# Shaping a Helical Minibinder Against a DUF4170 Protein

The target is a DUF4170 domain-containing protein from Pseudomonadota: MAKTFWVVGGEYADTDFIMIAGGGAPERHGPFAAYDDAKDEWARLSWEHIDDAHVRYTIDTEDARAYWVVGGEYADTGFVDMASGQQEERYGPFQSYKEAQALWQQMSWKHIDDAHVRYRIDHV

The starting binder has 68 residues: SEMAMRKFLFGLLEEIQDLHYLQQEIVLKADGPFSPEQQAAYDFYGEQKKKLSKINVKYAIEFRKAKQ

Structure prediction before any mutation:
């Protein structure tokens, strides 16, 4: 699915819960496809350390969607059906909008004089 | 009682996590800059998380100290 869940945390250096004690990366438990499964693991870890004020866990949602530049030459300016003999072009996956936007700009400028060529950025 | 305190501490953590989930849903739904309504909700949830976190930390420290 488009979303997965992780239980993230451990022992932090202070009670602002920014830096792990010793400077390493936080623990990551998962992935879980269902929030309730992540919640069960979160609860287990939280109960285990309930009296330790420097231990904190969160359930973080990971979005599996990516950015894609999609388009090409369409049959008309309704931009629904591709022109005869053309297939929809897809470029990606890009993990950031900025990377997709760079390619979108490049392709759009390359075809600026063609009224039947259009590209878009999908986040799927 | 000791169990009552542990349940209280855990209840605070549950509320904090529920607020965190709501913030993350706003981020994913926005797909870009927040609307004013989204920003207000995000900030409100963040403020509540901070308040609850301070209470949880305070009583967790006192609870552990009392058990020594």
């Amino acid at each position: 699915m488009a979303k997965t869940f992780w239980v993230v945390g451990g022992e932090y250096a202070d009670t602002d819960f920014i830096m792990i004690a010793g400077g390493g990366a936080p623990e990551r438990h998962g992935p879980f496809a269902a929030y309730d499964d992540a919640k069960d693991e979160w609860a287990r870890l939280s109960w285990e350390h309930i009296d330790d004020a420097h231990v904190r866990y969160t359930i973080d949602t990971e979005d599996a969607r990516a950015y894609w530049v999609v388009g090409g030459e369409y049959a008309d300016t309704g931009f629904v059906d591709m022109a005869s003999g053309q297939q929809e072009e897809r470029y990606g996956p890009f993990q950031s909008y900025k990377e997709a936007q760079a390619l979108w700009q490049q392709m759009s400028w390359k075809h600026i004089d063609d009224a039947h060529v259009r590209y878009r950025i999908d986040h799927v | 009682s000791e169990m009552a305190m542990r349940k209280f501490l855990f209840g605070l953590l549950e509320e904090i996590q529920d607020l965190h989930y709501l913030q993350q849903e706003i981020v994913l739904k926005a797909d870009g800059p927040f609307s004013p309504e989204q920003q207000a909700a995000y900030d409100f949830y963040g403020e509540q998380k901070k308040k609850l976190s301070k209470i949880n930390v305070k009583y967790a420290i006192e609870f552990r100290k009392a058990k020594q």

The binder's first helix lies along the target's Trp42, Trp47 and Ile50 and reaches a strand at Thr58 to Thr61. Its second helix meets target loops carrying Thr15, Phe17, Asp51, Asp52 and Ala53. All structures and binding effects here are predicted by computation rather than measured in a laboratory. Each step alters the template, meaning the best design so far, and is judged against it.

## The strand and the Trp42 surface

Step 1. The predicted consequence of Q24T is preserved binding. In the first helix, Gln24 hydrogen-bonds to the backbone of target Thr61, which the shorter threonine hardly reaches. Binder His20 also loses its hydrogen bond to target Asp60, while binder Asp18 gains a salt bridge to target Lys39. These shifts may offset one another, and the template keeps Gln24.

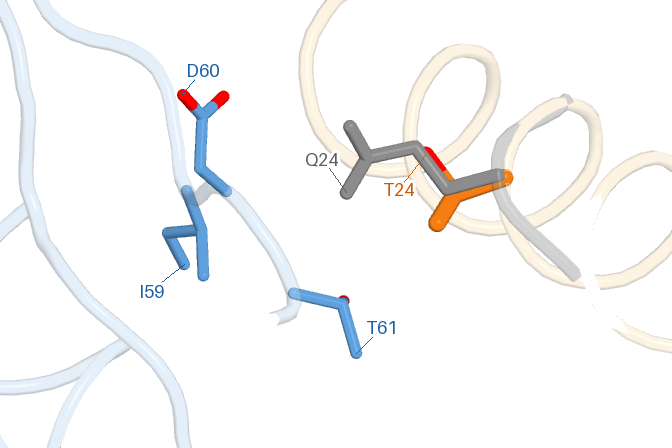
Q24T beside target Ile59, Asp60 and Thr61, with the old side chain gray, the new one orange and target residues blue. Here and below, any dashes link polar atoms that lie close in one sampled model; the text counts only contacts that most of the models share.

Step 2. If we introduce L13Y, we expect looser binding. Leu13, in the first helix, rests against target Trp42 and Arg56. The tyrosine variant yields no reliable bound arrangement, so its contacts are unknown. A rigid ring with a hydroxyl may be too large for this space. Leu13 stays.

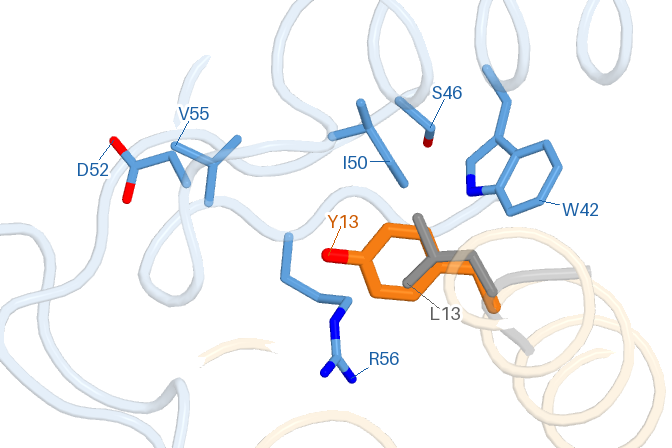
L13Y with target Trp42, Ser46, Ile50, Asp52, Val55 and Arg56.

## The Asp51 loop and the neighboring helix

Step 3. Incorporating F63L is predicted to boost affinity. Both side chains lie against target Asp51, but with leucine, binder Ala60 and Arg64 touch it too. The smaller residue may let the second helix settle closer to this loop. Although binder Glu14 loses its salt bridge to target Lys39, and binder Gln17 its contact with target Thr58, Leu63 enters the template.

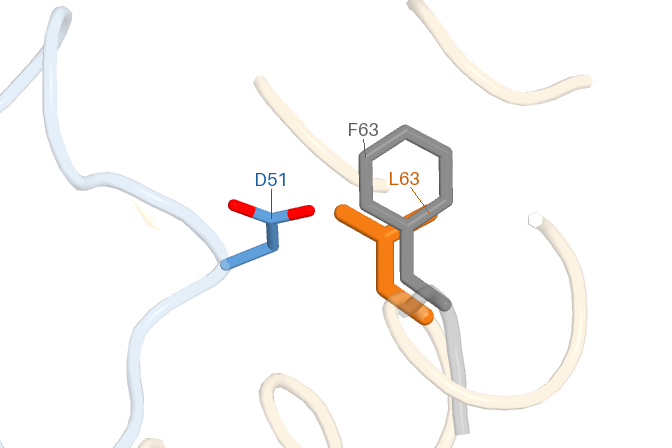
F63L next to target Asp51.

Step 4. F10M leaves modelled binding about the same. Phe10, in the first helix, covers target Trp42, Ala43, Ser46, Trp47 and Ile50, and flexible methionine reaches the same residues. This largely hydrophobic patch apparently does not require an aromatic partner. Phe10 remains.

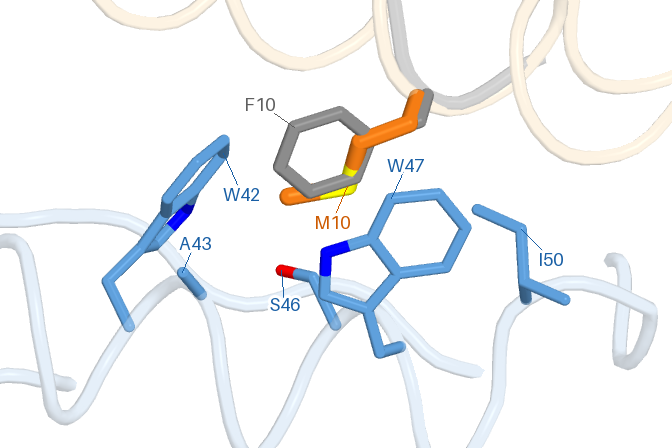
F10M against target Trp42, Ala43, Ser46, Trp47 and Ile50.

Step 5. With I61R, we expect tighter binding. Isoleucine and arginine both contact target Ala53 from the second helix, so the contacts do not explain the gain. A positive charge may suit the nearby acidic loop, though no new salt bridge appears. Arg61 is carried forward.

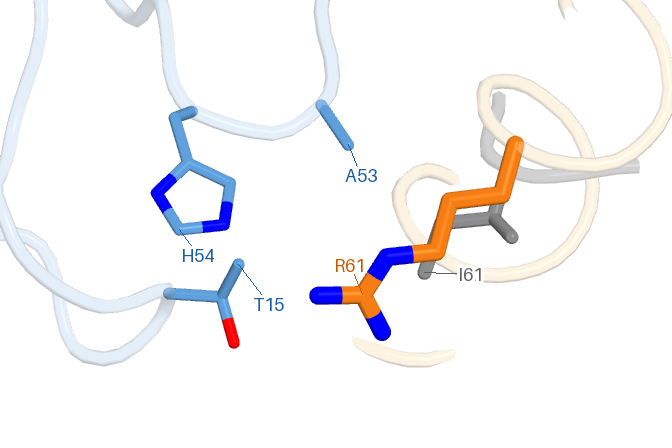
I61R near target Thr15, Ala53 and His54.

## Around Trp47

Step 6. Incorporating R6F reduces predicted affinity. Arg6, early in the first helix, lies against target Trp47 and Ile50, as does phenylalanine. The contacts offer no explanation, but arginine's charge or flexibility may matter at this edge of the site. The template retains Arg6.

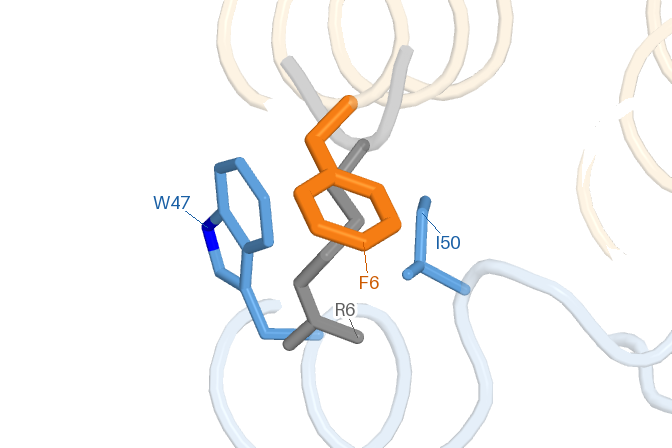
R6F beside target Trp47 and Ile50.

Step 7. The computed consequence of K7F is essentially unchanged binding. Binder Lys7 only grazes target Trp47, whereas phenylalanine packs against it. The added contact brings no clear benefit, so Lys7 stays.

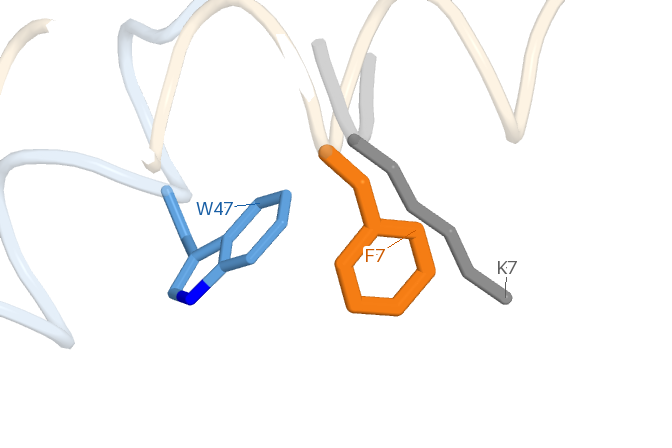
K7F next to target Trp47.

Step 8. If we introduce F10M again, now with Arg61 in the template, predicted binding holds steady. Methionine once more matches phenylalanine's contacts with target Trp42, Ala43, Ser46, Trp47 and Ile50. Phe10 is kept.

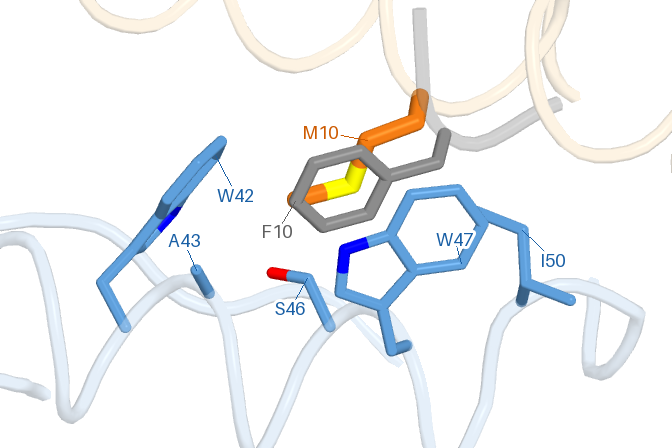
F10M with target Trp42, Ala43, Ser46, Trp47 and Ile50.

## The middle of the second helix

Step 9. Incorporating V57L is predicted to reduce affinity sharply. Binder Val57 fits against target Thr15 and Phe17, while leucine keeps only Thr15. The disturbance spreads to the first helix, where Arg6, Phe10 and His20 lose contact with target Trp47, Ile50 and Asp60, respectively.

New salt bridges, from binder Arg6 to target Asp51 and from binder Glu14 and Asp18 to target Lys39, do not compensate. The longer side chain probably shifts the whole binder out of its fit. Val57 stays.

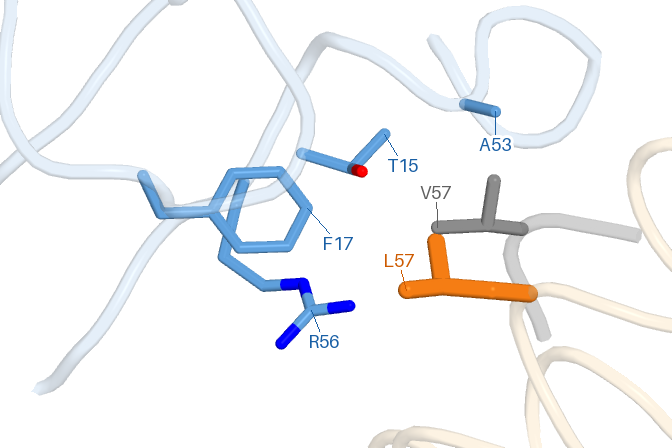
V57L among target Thr15, Phe17, Ala53 and Arg56.

Step 10. The predicted consequence of N56F is strengthened binding. In the template, binder Asn56 makes only marginal contact with target Arg56. Phenylalanine instead packs against target Ile50, plausibly replacing a weak polar contact with buried hydrophobic surface. Phe56 joins the template.

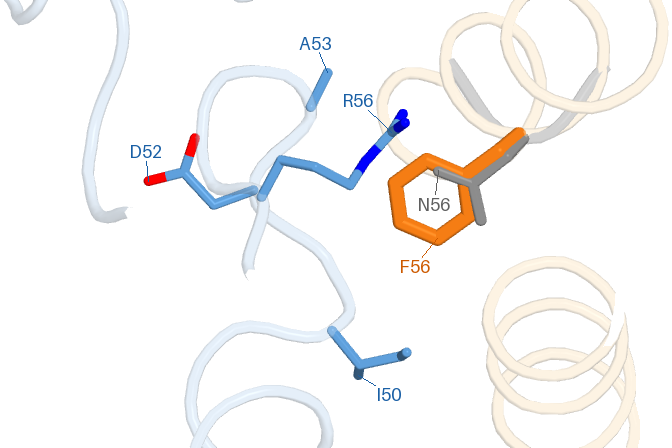
N56F, with the old binder overlaid on the new pose, near target Ile50, Asp52, Ala53 and Arg56.

## Tyr35 and the periphery

Step 11. If we introduce K7E + Y21E + D31E + S35T, we expect tighter binding. In the first helix, Tyr21 rests on target Tyr35. Glu21 keeps that contact and adds a hydrogen bond, carboxylates being good acceptors for a tyrosine hydroxyl. Binder position 7 still only brushes target Trp47, and binder loop positions 31 and 35 make no lasting target contact before or after.

Elsewhere, binder Arg64 gains a salt bridge to target Asp52. Because the changes arrive together, none can be credited alone. All four are carried forward.

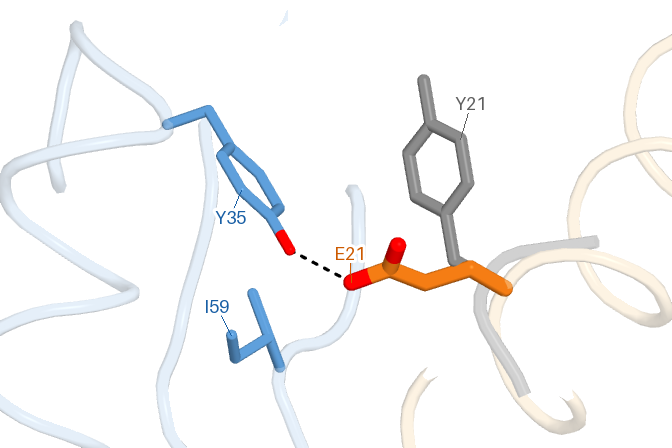
Y21E beside target Tyr35 and Ile59.

Step 12. Incorporating R64H has little effect on predicted affinity. Arg64, in the second helix, packs against target Asp51 and forms salt bridges with it and Asp52. The shorter, mostly neutral histidine scarcely reaches Asp51, and binder Leu28 loses contact with target Asp63. The bridges may contribute little because water competes for these charges. Arg64 remains.

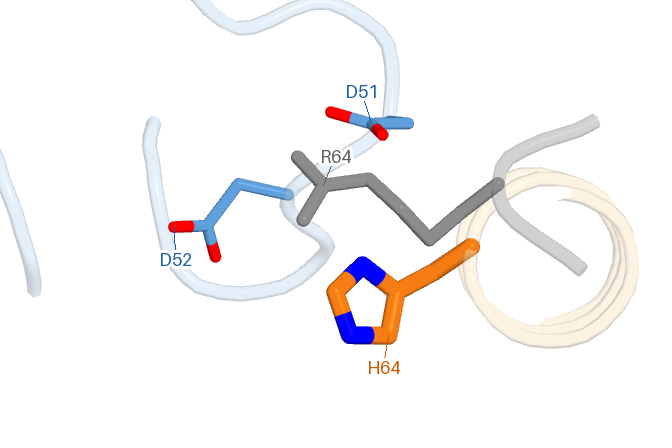
R64H facing target Asp51 and Asp52.

## The tryptophan patch and the binder's loop

Step 13. The modelled consequence of F10L is preserved binding. Binder Phe10 now covers target Trp42, Ala43, Ser46 and Trp47. Leucine gives up Ala43 and Ser46 but reaches Ile50, and binder Leu28 again loses target Asp63. Covering the tryptophans may be what matters. Phe10 stays.

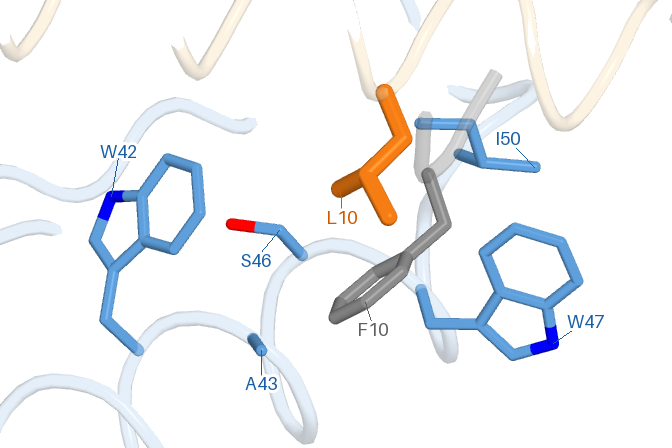
F10L against target Trp42, Ala43, Ser46, Trp47 and Ile50.

Step 14. With P33D, we expect steady binding. Pro33, in the loop between the binder's helices, just skims target Tyr97, and aspartate makes no consistent contact. There seems to be little to lose here, and the template keeps Pro33.

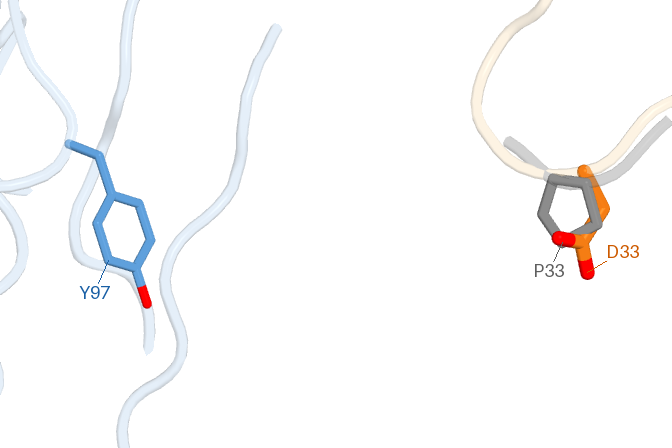
P33D near target Tyr97.

Step 15. Incorporating F10Y leaves predicted affinity much as it was. Tyrosine retains phenylalanine's contacts with target Trp42, Ala43, Ser46 and Trp47, so the hydroxyl appears tolerated. Binder Glu14 regains its salt bridge to target Lys39 without evident benefit. Phe10 is retained.

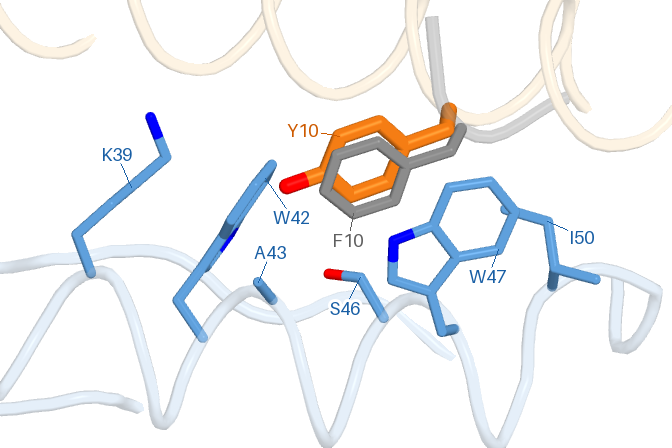
F10Y with target Lys39, Trp42, Ala43, Ser46, Trp47 and Ile50.

Step 16. The computed consequence of E7K is preserved binding. Glutamate and lysine both sit at the fringe of target Trp47. Since restoring lysine makes little difference, the gain in step 11 probably comes from the other changes. Glu7 stays.

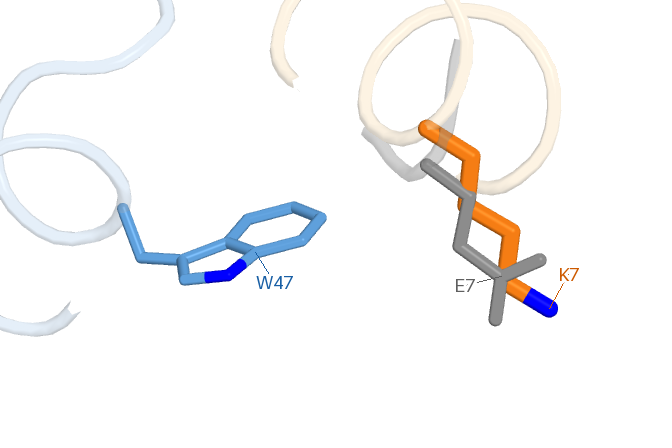
E7K next to target Trp47.

## What the target asks of a binder

The best design carries K7E + Y21E + D31E + S35T + N56F + I61R + F63L. It is predicted to bind far better than the starting design, with a confidently modelled interface.

Its sequence is: SEMAMREFLFGLLEEIQDLHELQQEIVLKAEGPFTPEQQAAYDFYGEQKKKLSKIFVKYARELRKAKQ

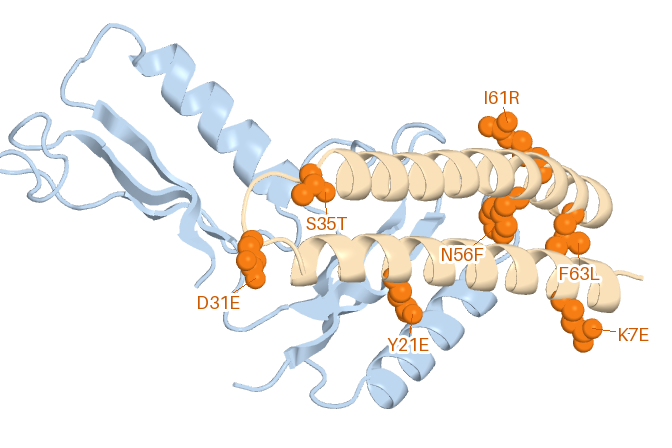
The whole final complex, with the target pale blue, the binder pale orange and side chains that differ from the start as orange spheres.

On the binder's first helix, the predictions favor a sizable hydrophobic residue at position 10 over target Trp42 and Trp47, with phenylalanine, methionine, leucine and tyrosine all serving. They prefer leucine at 13 and arginine at 6. Binder Gln17, His20 and Gln24 supply hydrogen bonds to the target strand, although position 24 tolerates threonine. Binder Glu21 pairs with target Tyr35, but its separate contribution is untested.

On the second helix, they favor compact Val57 against target Thr15 and Phe17, Phe56 against target Ile50, Arg61 beside target Ala53, and Leu63 at target Asp51. Binder positions 7, 33 and 64 accept the alternatives tried.

The predictions argue against aromatic replacements such as R6F and L13Y, and above all against lengthening Val57 to leucine. Extra salt bridges are no dependable guide to improvement: this target appears to respond more to side chains that fit the available space.